Designing a nanobody against a ChrR-like cupin protein

The nanobody covers a patch of strands and loops on its target, a ChrR-like cupin domain-containing protein from Pseudomonadota. The strands present mostly hydrophobic side chains, including phenylalanine and leucine, and a neighboring loop carries threonine, glycine, isoleucine and histidine.

Target sequence: MRHAAGSPPAACPPKEITMIHFTNAQREFAETGIHGIRFASIWGENGNGSDFIEFKAGARFPLHDHEGPEEILMISGRIRFGDLELSAGDYLKIGPGEQHDAQALEDSLFFLAHLGAAVLKE

Starting nanobody: EVQLVESGGGVVQPGRSLRLSCAASGFKLRFWTMHWVRQAPGKGLEWIGNIDLFGTTKYNPSLKSLVTISRDDSTNTLYLQMNSLRAEDTAIYYCARLNLDRDEFDYWGKGTLVTVSS

The predicted pose of the binder on its target:
Amino acid sequence: MRHAAGSPPAACPPKEITMIHFTNAQREFAETGIHGIRFASIWGENGNGSDFIEFKAGARFPLHDHEGPEEILMISGRIRFGDLELSAGDYLKIGPGEQHDAQALEDSLFFLAHLGAAVLKE
Amino acid sequence: EVQLVESGGGVVQPGRSLRLSCAASGFKLRFWTMHWVRQAPGKGLEWIGNIDLFGTTKYNPSLKSLVTISRDDSTNTLYLQMNSLRAEDTAIYYCARLNLDRDEFDYWGKGTLVTVSS
């Protein structure tokens, strides 16, 4: 057995990380089927991605969880995520399977990075 | 302008499978709940199922084992896969976009006819 010297290097080529440059001027919000919520996608692939998300005051994202972690950085406004209230500059990380809803207390904008798709629970 | 165009219908034999397409333009379908409905000759509309913006599907319980809804965001296209087709599946098949503010479908395709016949 000639496994020792002939083992190929991890044959998986390195995943090329391509820099993504996304300016404020490129931020174009698209309507969604959820009232008062608009997305400006930065990138997305196989349920992974990063977005800017805009909530009008009173808008509600229904109860859901995710297959992977979700990171939120508040840019402006105030949103209640479950029982937690986030304001500009606040950060929240939500783990896989952790259920939450979200409701804007005022017009709000945040950055979202996620791995895996959301799953509605209501 | 918003437009939905179904395709892939035709005459098929019983027991076969068929995939229908719904090409969307004027909006990004990934951000909307999209539905498939059908209307058999002389019958009312029958809901087949939907896919929401998260990719979660729900189906009419009577059809659940026979159909699959999916989408391709890169081509802005919605799909309906139908298996083990029977004569009772003969119908015009429509895709529709849900308007949440009005709780009704605001855009429909023209439909594509599926005829299941020997």
């Amino acid at each position: 057995m000639r496994h020792a010297a002939g083992s190929p290097p991890a044959a998986c080529p390195p995943k090329e990380i391509t820099m993504i440059h996304f300016t404020n001027a490129q931020r174009e919000f698209a309507e969604t089927g959820i009232h008062g919520i608009r997305f400006a996608s930065i990138w997305g692939e196989n349920g992974n991605g990063s977005d800017f998300i805009e909530f009008k005051a009173g808008a509600r994202f229904p109860l859901h969880d995710h297959e992977g972690p979700e990171e939120i950085l508040m840019i402006s406004g105030r949103i209640r995520f479950g029982d937690l209230e986030l304001s500009a500059g606040d950060y929240l990380k939500i783990g896989p399977g952790e259920q939450h809803d979200a409701q804007a207390l005022e017009d709000s904008l945040f950055f979202l990075a996620h791995l895996g798709a959301a799953v509605l629970k209501e | 302008e918003v437009q939905l165009v179904e395709s892939g219908g035709g005459v098929v034999q019983p027991g076969r499978s068929l995939r229908l397409s719904c090409a969307a333009s004027g909006f990004k379908l990934r951000f909307w709940t999209m539905h498939w409905v059908r209307q058999a000759p002389g019958k009312g509309l029958e809901w087949i199922g939907n896919i929401d913006l998260f990719g979660t599907t729900k189906y009419n319980p009577s059809l659940k084992s026979l159909v699959t809804i999916s989408r391709d965001d890169s081509t802005n296209t919605l799909y309906l896969q139908m298996n083990s087709l029977r004569a009772e599946d003969t119908a015009i098949y429509y895709c529709a976009r849900l308007n949440l503010d009005r709780d009704e479908f605001d855009y429909w395709g023209k439909g594509t006819l599926v005829t299941v016949s020997s």

The structures here are computed rather than measured, so every effect on binding is a prediction. Residues are numbered sequentially along each chain, not by an antibody convention.

At the start, the binder's first binding loop, CDR1, sets F31 and W32 against the target's loop around T32 and G33. In CDR2, L53 meets target I34, and F54 meets target F61, A118 and L120. In CDR3, L100 and D101 lie along target G33 to H35. Each trial makes one or more swaps in the running best, initially this starting nanobody.

1. Problem: Is the D101I version a better binder than the running best? Solution: No, it is predicted to be poorer, so D101 stays. This CDR3 aspartate rests against target H35 and hydrogen-bonds to it, whereas the variant cannot be placed reliably on the target. Isoleucine's side chain cannot form hydrogen bonds, which may explain the loss.

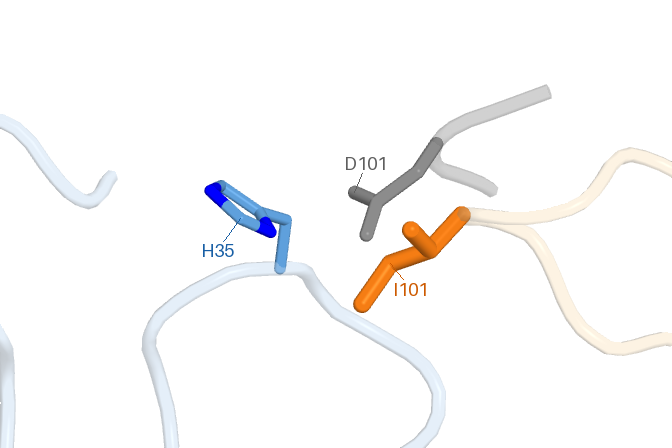
D101I beside target H35, with the old side chain gray, the new one orange and the target's residues blue. Only one of the repeated predictions is pictured each time, with dashes for its possible hydrogen bonds; some don't hold up in repeat predictions, and the text doesn't count them.

2. Problem: Does N99D raise binding? Solution: It does in the prediction, and the swap joins the running best. In CDR3, N99 has no consistent contact with the target, and D99 only grazes target G33. The added negative charge may matter, but so faint a contact does not explain the gain.

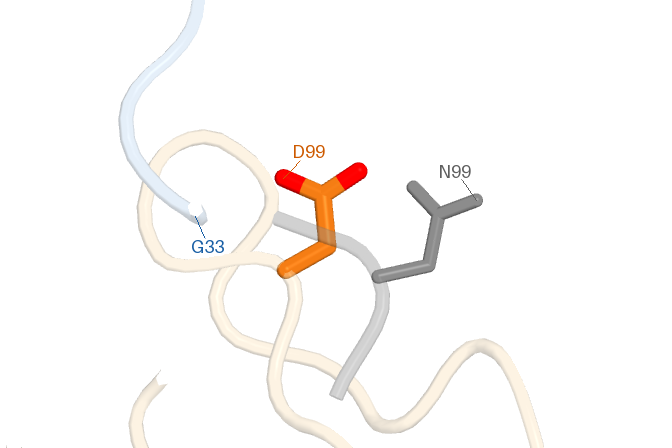
N99D beside target G33.

3. Problem: Should we prioritize F54V when choosing binders to make? Solution: No, predicted binding falls, and we keep F54. Its ring reaches from CDR2 to target F61, A118 and L120, while the valine version has no dependable modeled position. A short, branched side chain probably cannot span this hydrophobic patch.

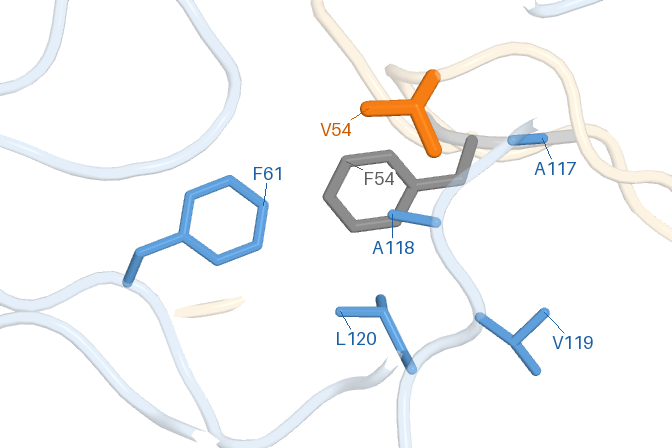
F54V with target F61, A118 and L120.

4. Problem: What would you expect if L53M were tested against the target? Solution: Expect stronger binding, probably, and M53 is carried forward. Leucine at this CDR2 position only brushes target I34 and L120 in the running best, whereas methionine settles against target F39 and F61. Binder W32 also gains contact with target E31. The longer, flexible side chain seems to reach aromatic rings that leucine misses.

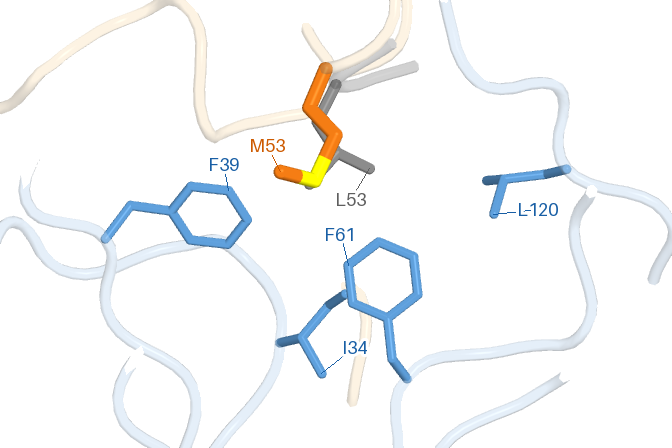
L53M among target I34, F39, F61 and L120.

5. Problem: Is F54L+D101W something we would regret ordering? Solution: Probably, since predicted binding gets far worse, and neither swap is kept. Beforehand, binder F54 covers target F61, A118 and L120, while binder D101 meets target I34 and H35 and hydrogen-bonds to the latter's backbone. The variant yields no trustworthy arrangement. Losing the CDR2 ring or crowding CDR3 could each hurt, and this trial cannot separate them.

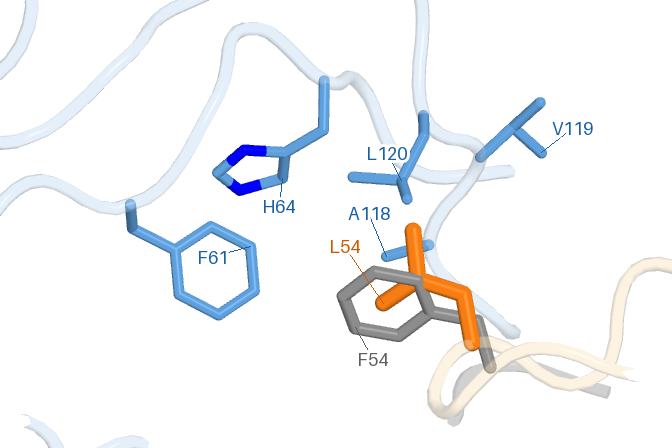
F54L, with the variant laid onto the earlier design's pose, near target F61, A118 and L120.

6. Problem: Does F31Y make a better binder than the running best? Solution: No, it makes a poorer one in the prediction, so F31 remains. In CDR1, either ring lies against target A30, T32 and F39, and the backbone hydrogen bond to target G33 persists. The contacts leave the loss unexplained, though tyrosine's hydroxyl may be awkward to accommodate here.

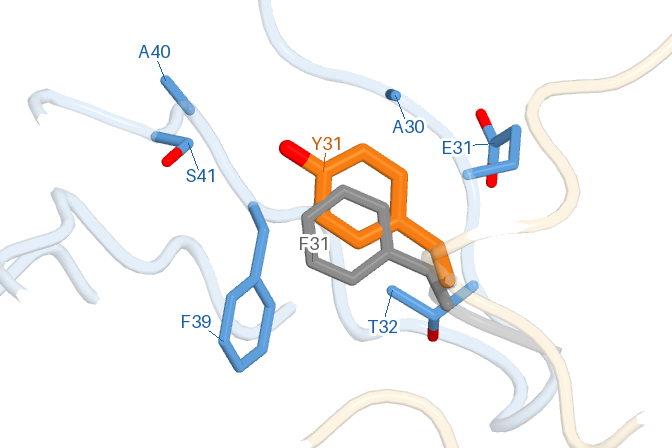
F31Y with target A30, T32 and F39.

7. Problem: Can you say whether D52S+M53T raises binding? Solution: It doesn't; predicted binding drops sharply, and the pair is set aside. In CDR2, D52 lightly touches target L120 and M53 leans on target F39 and F61. After the swaps, the binder's placement is uncertain. Threonine may be too short to reach those rings, but the loss of the aspartate could also contribute.

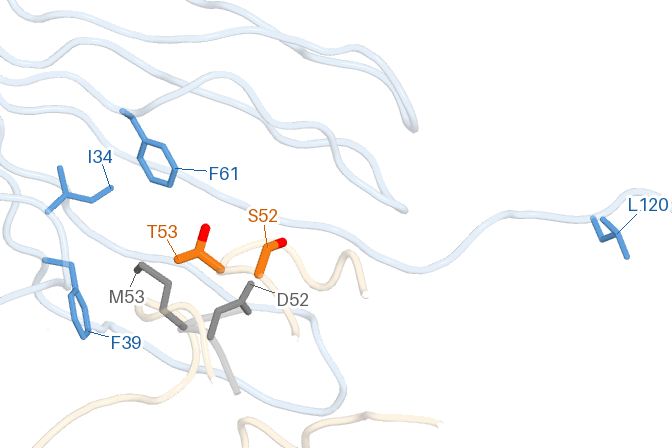
D52S+M53T with target I34, F39, F61 and L120.

8. Problem: Does L100V+D101L deserve priority? Solution: No, computed binding falls steeply, and the running best stands. Binder L100 and D101 both contact target I34, and they hydrogen-bond to the backbones of target G33 and H35, respectively. No reliable complex emerges for the variant. Shortening one CDR3 side chain while making its neighbor hydrophobic plausibly spoils the fit, though neither swap can be blamed alone.

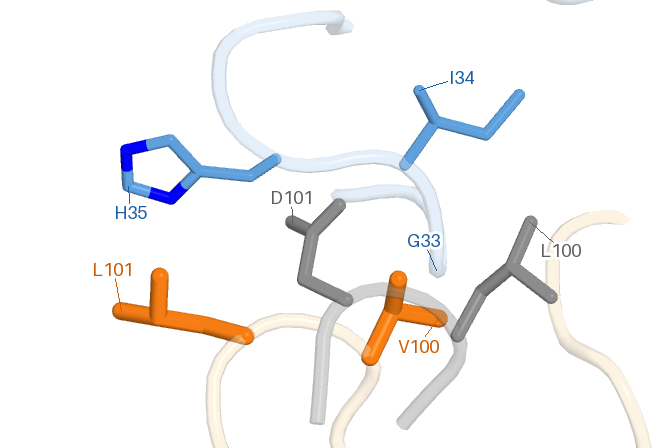
L100V+D101L along target G33, I34 and H35.

9. Problem: What would you expect from T57I+R102D? Solution: Expect stronger binding, most likely, and both swaps enter the running best. Position 57 in CDR2 makes no lasting target contact with either side chain. In CDR3, R102 makes none either, while D102 skims target H35, and binder D99 now rests against H35 and hydrogen-bonds to it. The charge reversal may help CDR3 settle around that histidine, but its effect is not isolated from T57I.

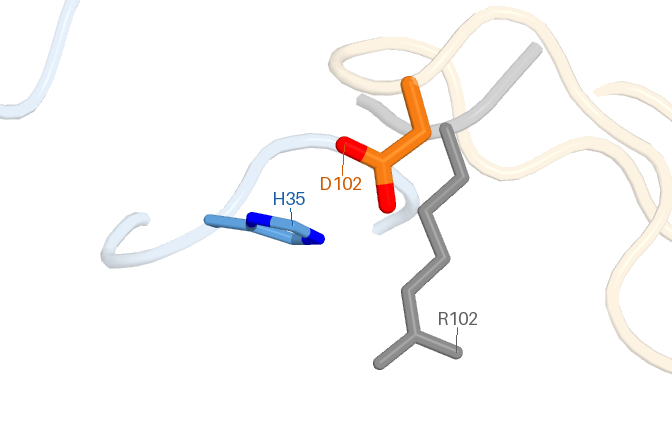
R102D beside target H35.

10. Problem: Would we regret ordering T56N+D101S? Solution: No, it improves predicted binding, and both swaps are kept. In CDR2, T56 hardly reaches target A118, whereas N56 hydrogen-bonds to its backbone. In CDR3, S101 gives up the aspartate's contact with target I34, keeps the contact and hydrogen bond with target H35, and adds a backbone-to-backbone bond with target G33. Either new hydrogen bond, or both, could account for the gain.

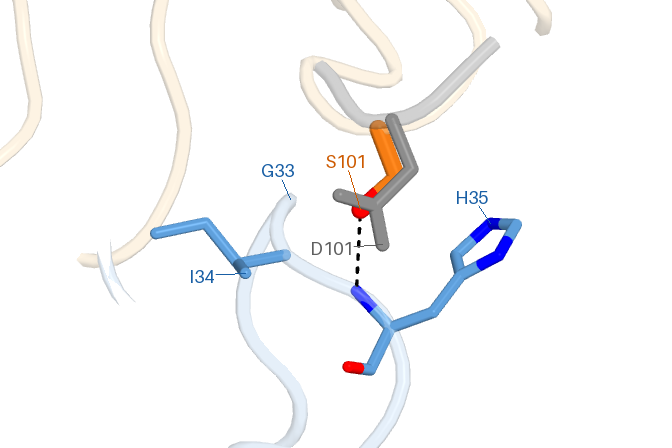
D101S along target G33, I34 and H35.

11. Problem: Is the L100T version better than the running best? Solution: No, it is predicted to bind far more poorly, so L100 stays. Leucine lies against target I34 and shares a backbone hydrogen bond with target G33. Threonine touches G33 and still bonds to its backbone, but loses I34. Elsewhere, binder D99 loses its hold on target H35 and binder S101 its bond to G33, although binder M53 gains target T32. Leucine's hydrophobic contact may therefore brace much of CDR3.

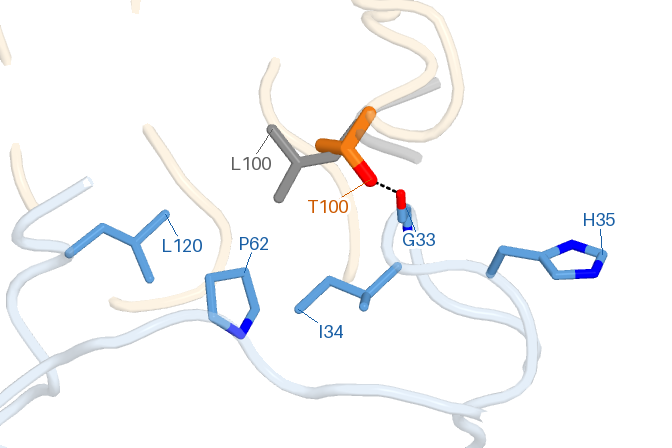
L100T with target G33, I34, H35, P62 and L120.

12. Problem: Does M53L+L100D raise binding? Solution: It doesn't; it lowers modeled binding, and neither swap is adopted. Binder position 53 trades target F39 for I34. Binder D100 keeps the backbone bond to target G33 but sits against that glycine instead of I34. Both changes may cost useful hydrophobic contact, consistent with the earlier single swaps at these positions.

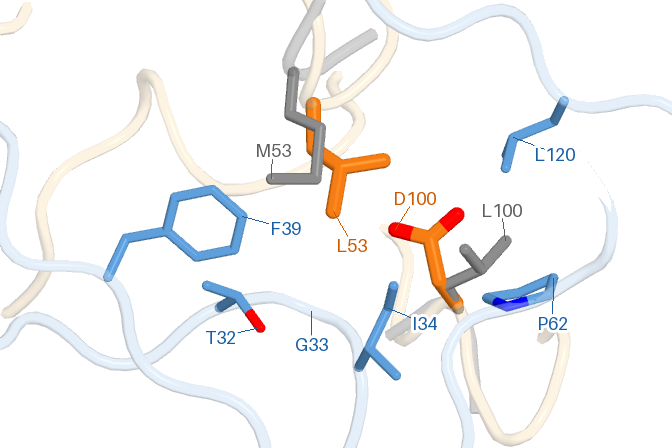
M53L+L100D with target G33, I34 and F39.

13. Problem: Should we prioritize S101T? Solution: There is no particular reason to, as predicted binding is about the same, and S101 stays. Both residues touch target H35, hydrogen-bond to its backbone and pair backbone to backbone with target G33. Threonine preserves a small side chain with a hydroxyl, and its extra methyl appears to be tolerated.

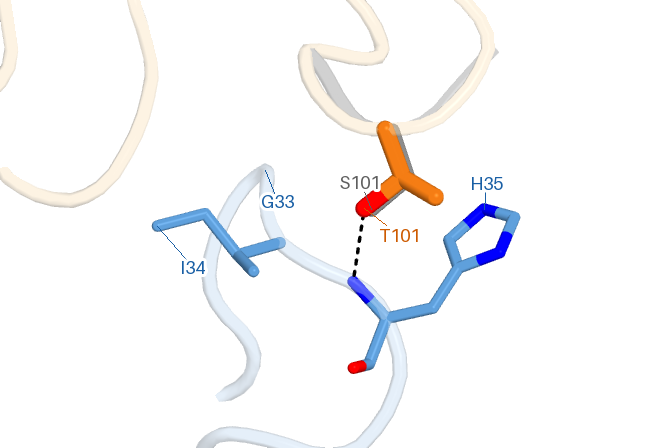
S101T along target G33, I34 and H35.

14. Problem: What would you expect if S101L were applied? Solution: Expect much weaker binding, so the serine is retained. Leucine still touches target H35 but lacks the serine's hydrogen bonds to target G33 and H35, and binder D99 loses H35 as well. New contacts from binder M53 to target T32 and from binder L100 to G33 apparently do not compensate. As with D101I, a bulky hydrophobic side chain seems ill suited to this polar spot.

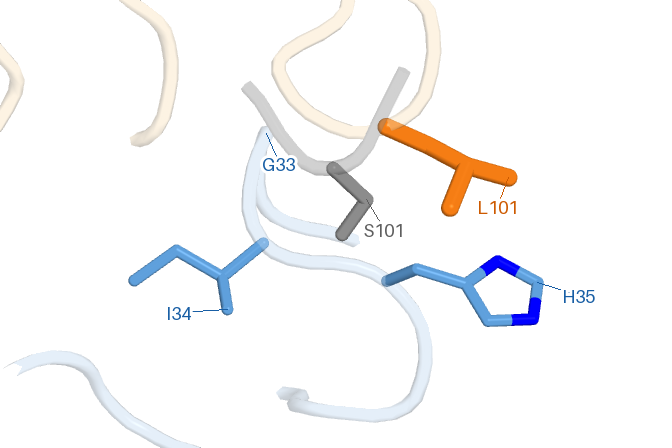
S101L along target G33, I34 and H35.

15. Problem: Is M53W an order we would regret? Solution: Probably, because computed binding gets worse, and M53 remains. In the running best, methionine rests on target F39, while tryptophan spreads across target T32, I34, F39 and F61. Broader contact need not mean a better fit, and the large, rigid ring may strain the way CDR2 sits.

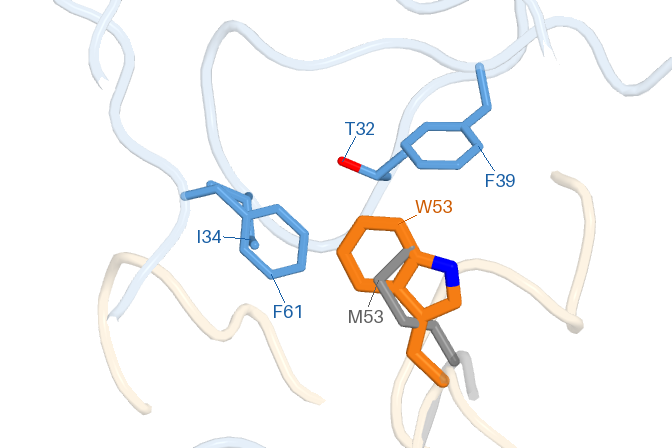
M53W among target T32, I34, F39 and F61.

16. Problem: Is W32F+S101E a better binder than the running best? Solution: No, it is predicted to be far poorer, and both swaps are dropped. In CDR1, F32 keeps tryptophan's contacts with target E31, T32 and G33 but loses the hydrogen bond to the E31 backbone, having no ring NH to donate. In CDR3, E101 touches and hydrogen-bonds to target H35, but the serine's bonds to the G33 and H35 backbones are gone. Either loss could contribute.

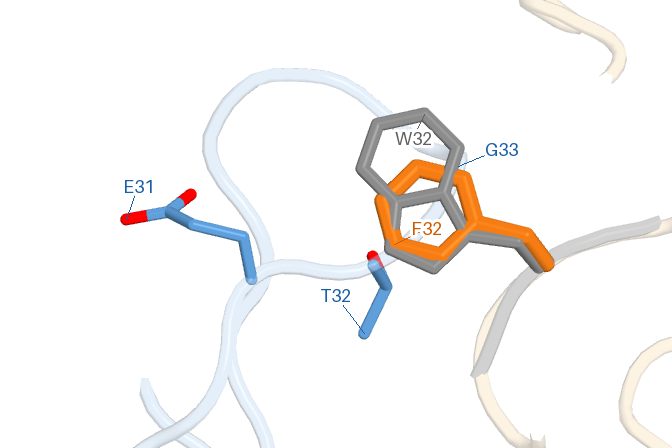
W32F with target E31, T32 and G33.

The overall best design carries L53M+T56N+T57I+N99D+D101S+R102D. It is predicted to bind far better than the start, and its interface is modeled with confidence.

Final nanobody: EVQLVESGGGVVQPGRSLRLSCAASGFKLRFWTMHWVRQAPGKGLEWIGNIDMFGNIKYNPSLKSLVTISRDDSTNTLYLQMNSLRAEDTAIYYCARLDLSDDEFDYWGKGTLVTVSS

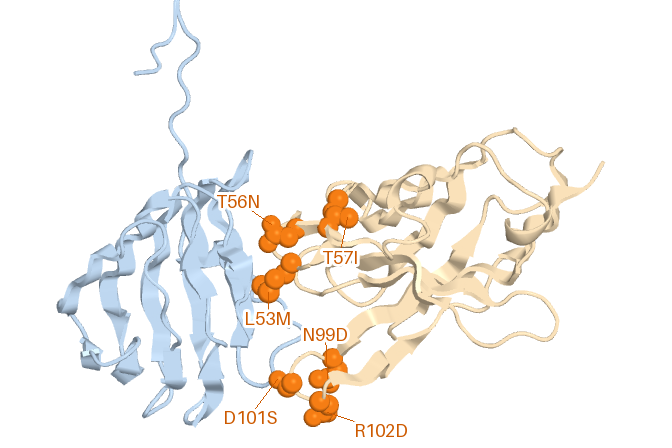
The whole final complex, with the target pale blue, the binder pale orange and the side chains that differ from the start as orange spheres.

What does this target want from a binder? The predictions favor hydrophobic side chains of the right size: phenylalanine at binder position 31 against target A30, T32 and F39, flexible methionine at 53 against target F39, phenylalanine at 54 over target F61, A118 and L120, and leucine at 100 against target I34.

They also favor hydrogen bonds to the target's backbone. Binder F31, L100 and S101 all bond to target G33, and a small serine or threonine at 101 also bonds to the backbone of target H35. Binder W32 and N56 reach the backbones of target E31 and A118, respectively, though both are tested only in paired swaps. Aspartate is favored at binder position 99, near target H35, and possibly at 102.

The predictions argue against tyrosine at binder position 31, tryptophan at 53, smaller aliphatic residues at 54, polar residues at 100 and bulky hydrophobic residues at 101.